The target was a MerR family regulatory protein from unclassified Caudoviricetes, possibly a single domain of it.

Target sequence: MEKNSKTFVGTIEAARLTGLSPNTVRSYLRKKLFPAPEVVIDHGDGHRTFGWAADTVTEWRDARHKKK

Starting nanobody, numbered sequentially along the chain: DVQLVESGGGLVQPGGSLRLSCAASGDTFSIIIMGWYRQAPGKQRELVATITFDGITYYADSVKGRFTISRDNAKNTVYLQMNSLRPEDTAVYYCNADAENPDEPAREYWGQGTLVTVSS

Backbone model:
Amino acid sequence: MEKNSKTFVGTIEAARLTGLSPNTVRSYLRKKLFPAPEVVIDHGDGHRTFGWAADTVTEWRDARHKKK
Amino acid sequence: DVQLVESGGGLVQPGGSLRLSCAASGDTFSIIIMGWYRQAPGKQRELVATITFDGITYYADSVKGRFTISRDNAKNTVYLQMNSLRPEDTAVYYCNADAENPDEPAREYWGQGTLVTVSS
């Protein structure tokens, strides 16, 4: 059986998984070229952290590479 | 700095086609995204289509299946092929580019716009 908790990666780890800089990931996200965040963590002070399932990010990366 | 120059706008009948071009010059090695926005009179500017350096694309729902974005790396030029044009596609179309700078957040550059009018 799989665990009940689910692990999400933030922007820095998403960048590492894809080989992009964090700023590139942010630009792609703003221009609808990166998967939308699956999780938003609201810190209560105006800052929000975005998260994705690792599979979402790696599947996007793999689809991108196959277009080579 | 990056400069963007659009061309290809004009007057066309409904159902017709146009191809917009946007040539980039200057520090083009830093460009990571190019794309097209449009703005109709009295409306907010809206994203139409974008393309990454390595060919990932996005299209607004209103243009999917009718518009195609492409890039010619040899000419530093991005194109928007617009087919099956409708009167609601009438707008000023703006070329847009994002450039990554290692010391600063990514910079965004805009062209001056090219008018597309779709009318009987």

Every structure and binding outcome described here was computed rather than measured.

The first variant changed the binder's proline 105 to glutamine and glutamate 108 to tyrosine, and predicted binding worsened. In CDR3, Pro105 had grazed the target's Asn23, while Glu108 had formed salt bridges with its Arg30 and Lys31. The variant could not be placed reliably, perhaps because tyrosine offered no negative charge. The starting design remained the current lead.

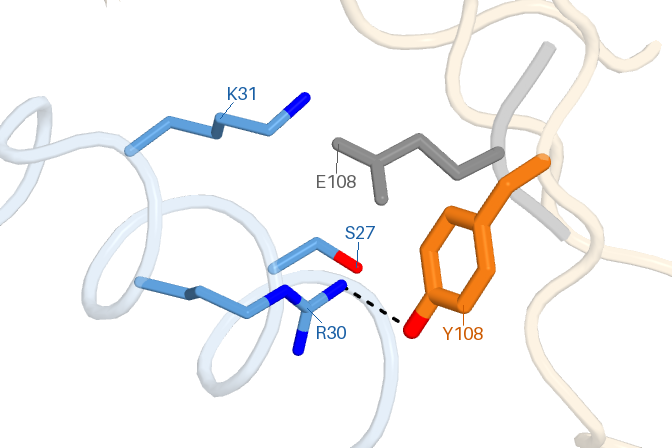
Glutamate 108 to tyrosine near the target's Ser27, Arg30 and Lys31, with the old side chain gray, the new one orange and target residues blue. These views use one predicted model apiece and draw its polar contacts as dashes; the text follows the consensus of the predictions, so the two can differ.

After threonine 52 to isoleucine, isoleucine 56 to valine and asparagine 96 to serine, predicted affinity was much lower. In CDR2, Thr52 had rested against the target's Tyr28 and Leu33, and Ile56 against its Arg64. Asn96 in CDR3 had hydrogen-bonded to the target's Lys31, which a shorter serine might not reach. No dependable complex emerged.

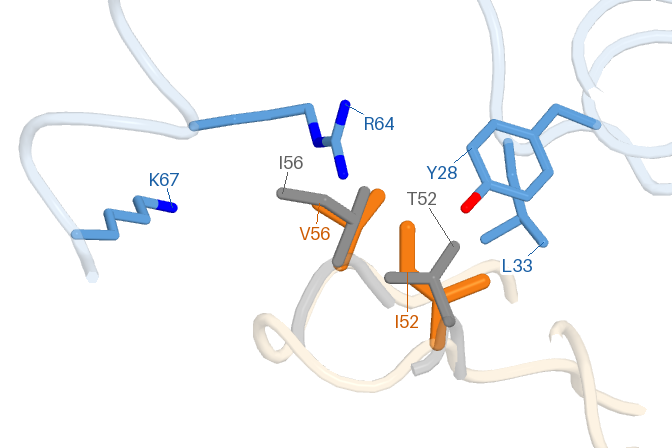
Threonine 52 to isoleucine and isoleucine 56 to valine near the target's Tyr28, Leu33 and Arg64.

The variant with isoleucine 32 to leucine and threonine 52 to glutamate was predicted to lose much affinity. Ile32 in CDR1 had leaned on the target's Thr24. The binding mode became uncertain, though a charge beside the target's largely nonpolar Tyr28 and Leu33 was plausibly costly.

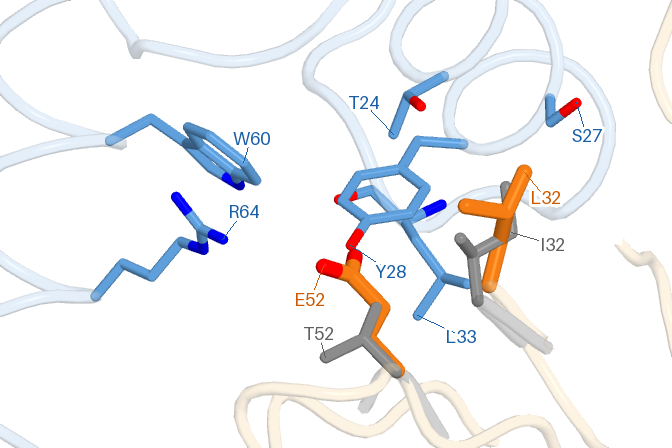
Threonine 52 to glutamate and isoleucine 32 to leucine, overlaid on the earlier pose near the target's Thr24, Tyr28 and Leu33.

Modelled binding with threonine 52 to isoleucine and tyrosine 58 to valine worsened sharply. Tyr58 in CDR2 had lain against the target's Lys32. Again no reliable placement was found, and the recurrence of Ile52 hinted that this position had little room for a larger side chain.

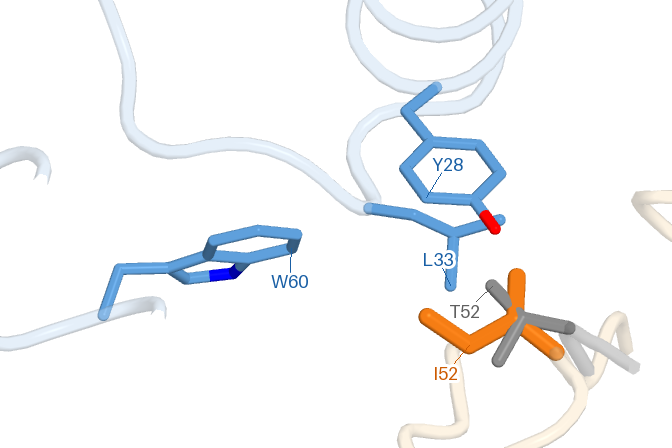
Threonine 52 to isoleucine near the target's Tyr28, Leu33 and Trp60.

For threonine 57 to isoleucine and aspartate 98 to tyrosine, the prediction was far weaker binding. Thr57 had only brushed the target's Leu33, whereas Asp98 in CDR3 had paired with its Arg30 and Lys31. The geometry was unresolved, but losing that acid seemed the likelier cause.

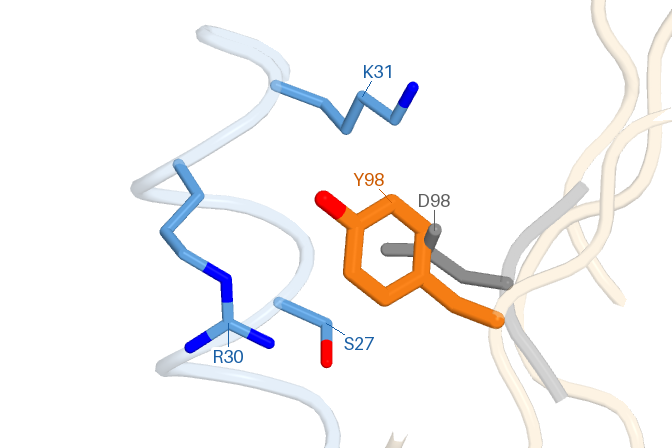
Aspartate 98 to tyrosine near the target's Ser27, Arg30 and Lys31.

Next came isoleucine 56 to leucine, glutamate 104 to arginine and proline 105 to glutamine, and predicted binding improved. Leu56 traded contact with the target's Arg64 for its Leu33 and Trp60, natural partners for a hydrophobic side chain. Position 104 went from grazing the target's Asn23 to a backbone hydrogen bond with it, while position 105 stayed marginal. The binder's framework Leu47 also met the target's Lys31. No single change could be credited, and all three entered the current lead.

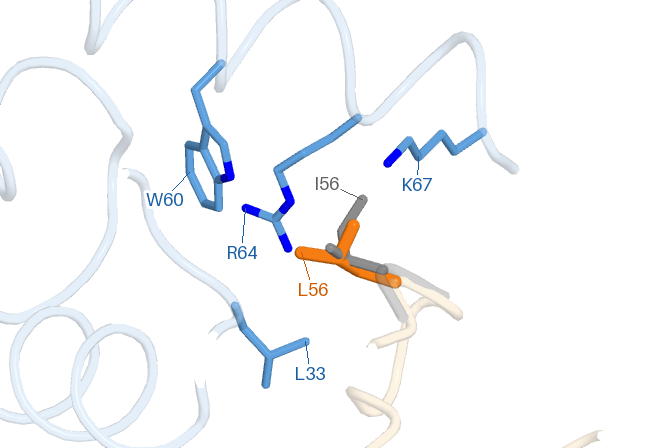
Isoleucine 56 to leucine near the target's Leu33, Trp60 and Arg64.

After phenylalanine 29 to serine and arginine 104 to tyrosine, predicted affinity was about the same. Position 29 in CDR1 made no lasting target contact either way. Tyr104 kept the backbone hydrogen bond to the target's Asn23, suggesting that arginine's side chain was dispensable. Neither change was kept.

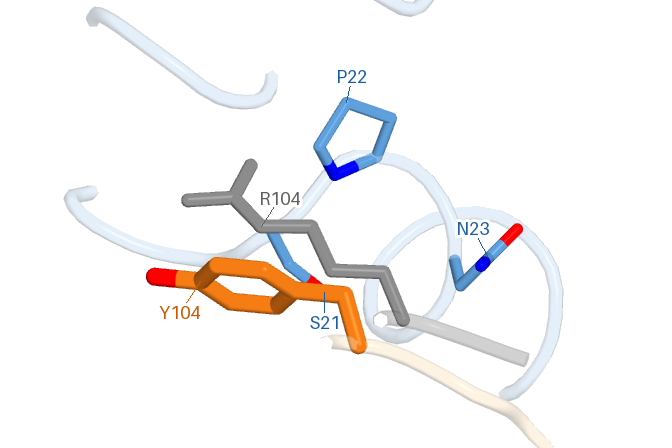
Arginine 104 to tyrosine near the target's Ser21, Pro22 and Asn23.

The variant with aspartate 54 to tyrosine, leucine 56 to isoleucine and aspartate 98 to tyrosine was expected to bind far more weakly. It removed both Asp54, the CDR2 salt-bridge partner of the target's Arg64, and the acid facing its Arg30 and Lys31. No credible complex formed, probably more because of these lost charges than the conservative change at 56.

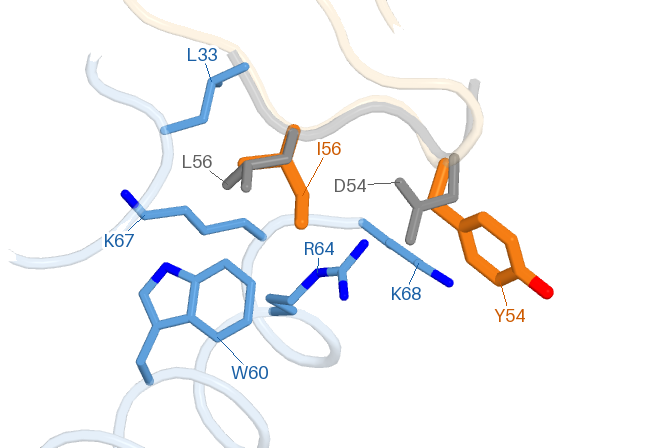
Aspartate 54 to tyrosine and leucine 56 to isoleucine, overlaid on the earlier pose near the target's Leu33, Trp60 and Arg64.

Modelled binding with threonine 50 to alanine and tyrosine 58 to serine improved. Thr50 in CDR2 had hydrogen-bonded to the backbone of the target's Lys31, whereas Ala50 only skimmed its Lys31 and Leu33. Ser58 took over that bond, kept contact with the target's Lys32 and added its Leu33. The smaller pair may have let this target loop settle closer. Both changes joined the current lead.

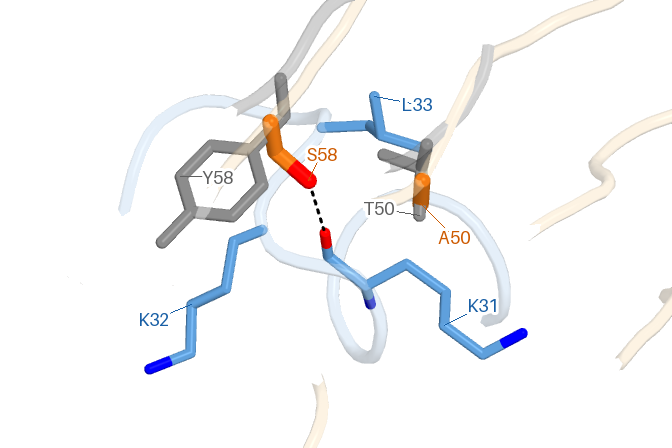
Tyrosine 58 to serine and threonine 50 to alanine near the target's Lys31, Lys32 and Leu33.

For threonine 57 to glutamine, proline 102 to lysine and glutamine 105 to proline, the prediction was weaker binding. Position 57 remained peripheral, and 102 had no steady contact before or after. Pro105 pressed against the target's Asn23, but Arg104 lost its bond there, and the binder's Glu100 lost its hydrogen bonds to the target's Ser21 and Thr24. CDR3 had apparently shifted.

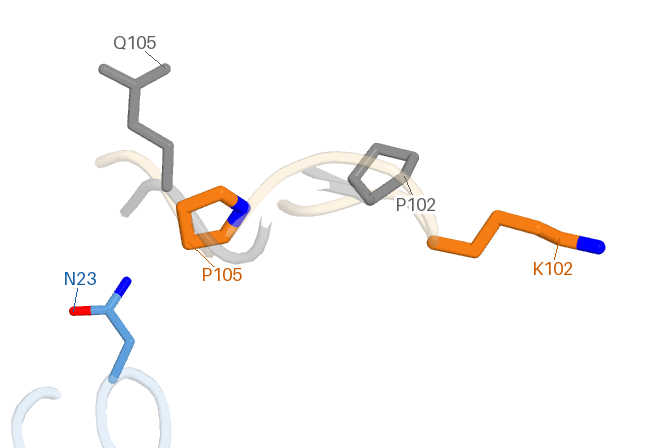
Glutamine 105 to proline and proline 102 to lysine near the target's Asn23.

Then came leucine 56 to isoleucine, serine 58 to asparagine and arginine 104 to tyrosine, and predicted binding held roughly steady. Ile56 reached the target's Leu33 and Trp60 as well as its Arg64. Asn58 reproduced serine's contacts, and Tyr104 preserved the backbone bond. These positions seemed to allow some latitude, but the current lead stayed.

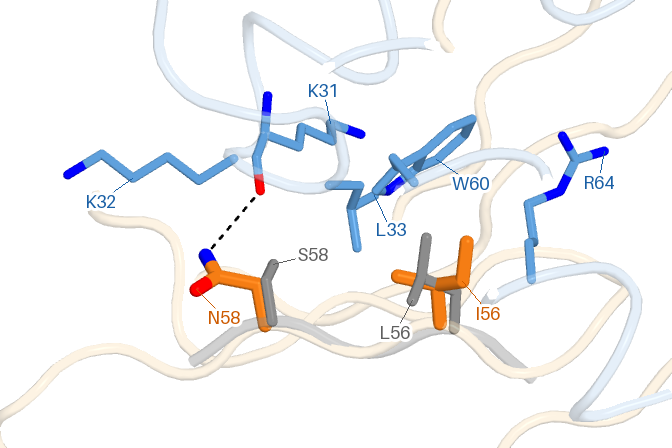
Serine 58 to asparagine and leucine 56 to isoleucine near the target's Lys31, Lys32, Leu33 and Trp60.

After isoleucine 32 to histidine, isoleucine 33 to histidine and glutamate 100 to asparagine, predicted affinity was far lower. The binder's Ile33 in CDR1 had nestled among the target's Ser27, Tyr28, Lys31 and Leu33. No trustworthy arrangement emerged. Polar rings may have fitted poorly in place of the isoleucines, and shortening Glu100 may have added to the loss.

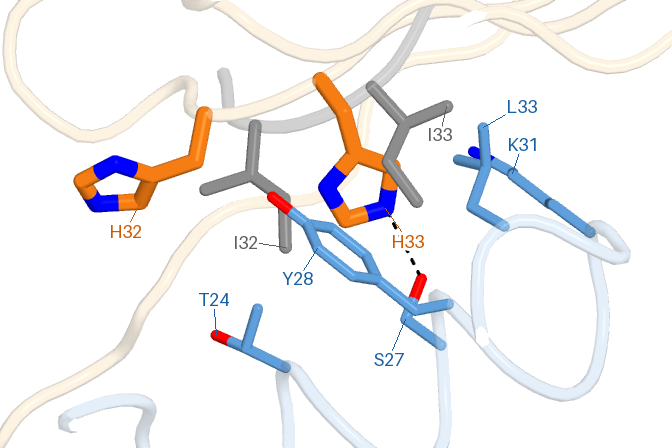
Isoleucines 33 and 32 to histidine near the target's Thr24, Ser27, Tyr28, Lys31 and Leu33.

The variant with aspartate 54 to tryptophan and leucine 56 to glutamate was predicted to lose affinity. Trp54 lay against the target's Lys68, and Glu56 inherited the salt bridge to its Arg64 but left its Leu33 and Trp60. Ala50 gained contact with the target's Lys31. Relocating the charge apparently did not make up for the lost hydrophobic packing.

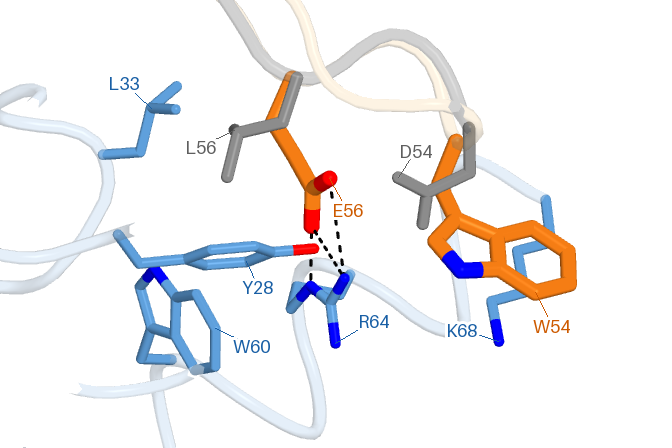
Leucine 56 to glutamate and aspartate 54 to tryptophan near the target's Leu33, Trp60, Arg64 and Lys68.

Modelled binding with isoleucine 33 to tyrosine, threonine 52 to isoleucine and leucine 56 to methionine worsened greatly. All three original residues had touched the target's Leu33. Extra bulk may have crowded that patch, though the complex was too uncertain to confirm this.

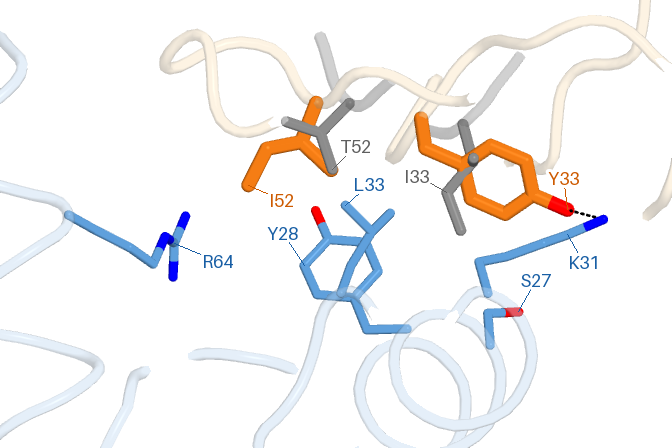
Isoleucine 33 to tyrosine and threonine 52 to isoleucine near the target's Tyr28, Lys31 and Leu33.

For threonine 57 to glutamine and glutamine 105 to proline, predicted binding was essentially unchanged. Gln57 still grazed the target's Leu33, and Pro105 made no steady contact. Arg104 lost its bond to the target's Asn23, while Glu100 gained one to the backbone of its Thr24. The earlier, weaker variant differed only by Lys102, suggesting that Pro102 helped shape CDR3. The current lead stayed.

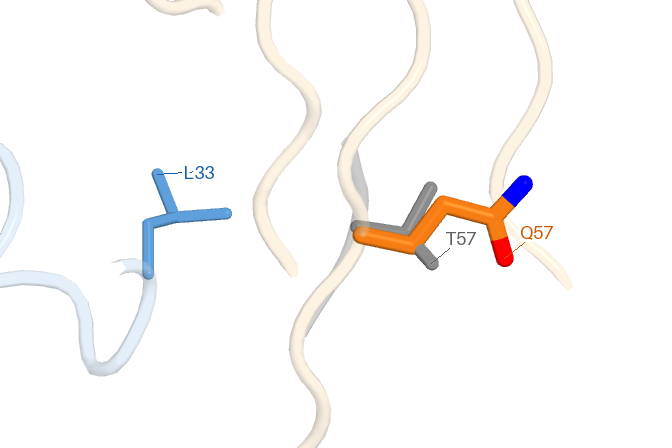
Threonine 57 to glutamine near the target's Leu33.

Another variant changed isoleucine 33 to methionine, aspartate 98 to glutamate and glutamate 108 to tryptophan, and predicted binding fell steeply. It had no reliable placement. Both acids had paired with the target's Lys31, so removing one and lengthening the other, while reshaping the binder's Ile33, plausibly disrupted that site.

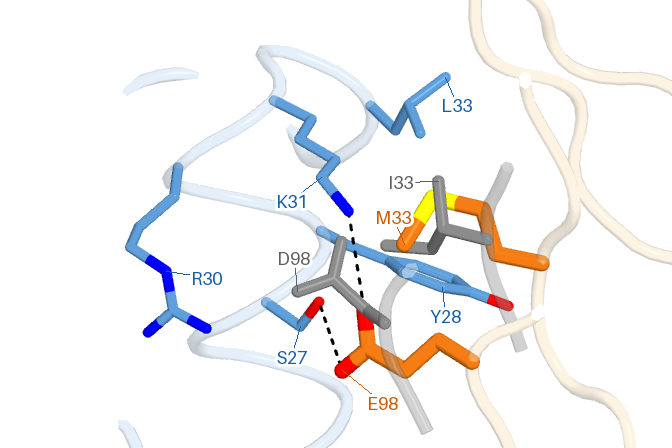
Isoleucine 33 to methionine and aspartate 98 to glutamate near the target's Tyr28, Arg30 and Lys31.

After isoleucine 32 to asparagine, isoleucine 33 to leucine and aspartate 98 to glutamate, predicted affinity was much lower. Asn32 hydrogen-bonded to the target's Thr24, and the new leucine kept isoleucine's partners. Glu98 retained the salt bridges and added a hydrogen bond to the target's Ser27. The target's Lys31 gained contacts with the binder's Tyr37 and Ala50 but lost its Glu108. These contacts did not explain so large a drop.

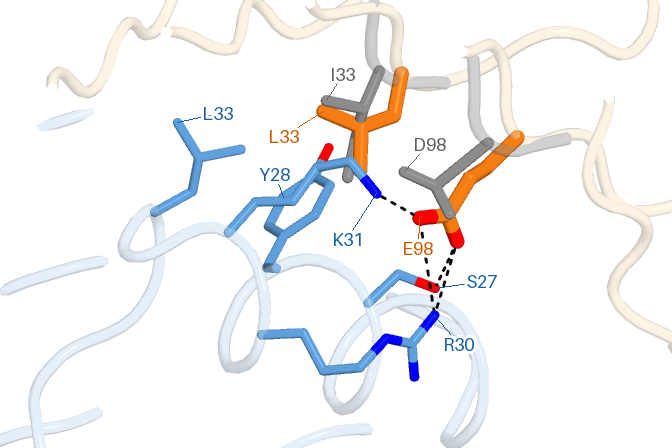
Isoleucine 33 to leucine and aspartate 98 to glutamate near the target's Ser27, Tyr28, Arg30 and Lys31.

The variant with aspartate 54 to serine, asparagine 96 to tryptophan and aspartate 98 to proline was expected to lose much affinity. It could not be positioned with confidence, probably because it stripped polar partners from the target's Arg64, Lys31 and Arg30 at once.

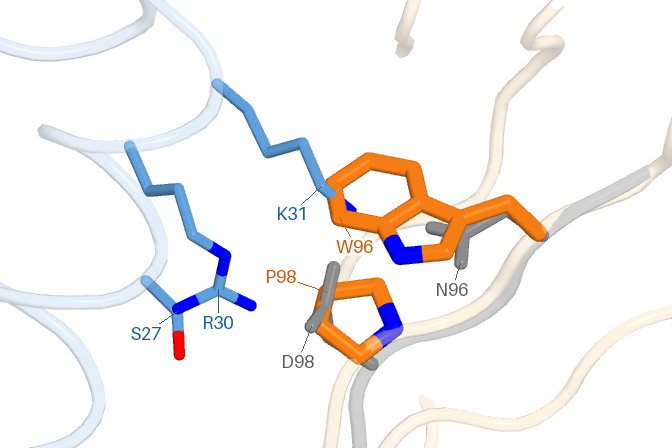
Aspartate 98 to proline and asparagine 96 to tryptophan, overlaid on the earlier pose near the target's Ser27, Arg30 and Lys31.

Modelled binding with phenylalanine 29 to serine, phenylalanine 53 to aspartate and asparagine 101 to leucine improved. None of these positions had steadily touched the target, and only Asp53 in CDR2 now brushed its Tyr28 and Arg64. An extra acid near that arginine may have helped, but such faint contact left the gain largely unexplained. All three changes were kept.

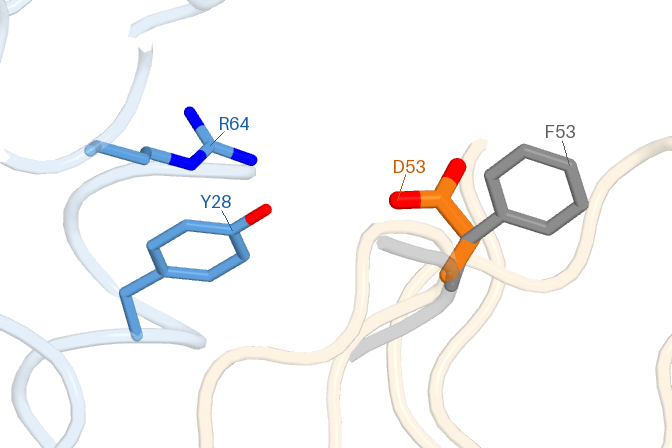
Phenylalanine 53 to aspartate near the target's Tyr28 and Arg64.

That variant was the best overall, predicted to bind far better than the starting design, with moderate confidence in its interface. It carried Ser29, Ala50, Asp53, Leu56, Ser58, Leu101, Arg104 and Gln105.

Final sequence: DVQLVESGGGLVQPGGSLRLSCAASGDTSSIIIMGWYRQAPGKQRELVAAITDDGLTSYADSVKGRFTISRDNAKNTVYLQMNSLRPEDTAVYYCNADAELPDRQAREYWGQGTLVTVSS

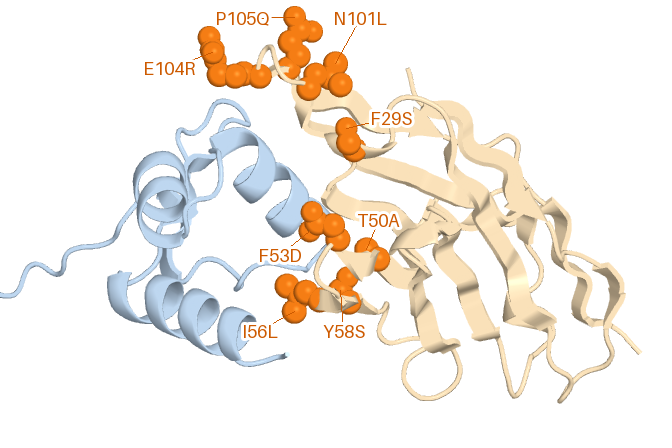
The final complex, with the target pale blue, the binder pale orange and side chains differing from the start as orange spheres.

The predictions favored a binder that met the target's basic residues with acids: Asp98 and Glu108 for Arg30 and Lys31, and Asp54 for Arg64. The binder's Asn96, Tyr37 and Leu47 further enclosed that lysine. They also favored compact packing, with the binder's Ile32 on the target's Thr24, its Ile33 and Thr52 on Tyr28 and Leu33, and leucine or isoleucine at 56 on Leu33 and Trp60. Alanine at 50 went well with serine or asparagine at 58, bonded to the backbone of the target's Lys31. In CDR3, Glu100 held the target's Ser21 and Thr24, apparently helped by Pro102, while 104 accepted arginine or tyrosine.

The predictions disfavored removing the interface acids, charging position 56, and replacing the binder's Ile32, Ile33, Thr52 or Asn96. Even conservative substitutions at 32, 33 and 98 appeared only in much weaker variants, although changes always came in groups, so individual blame remained an inference.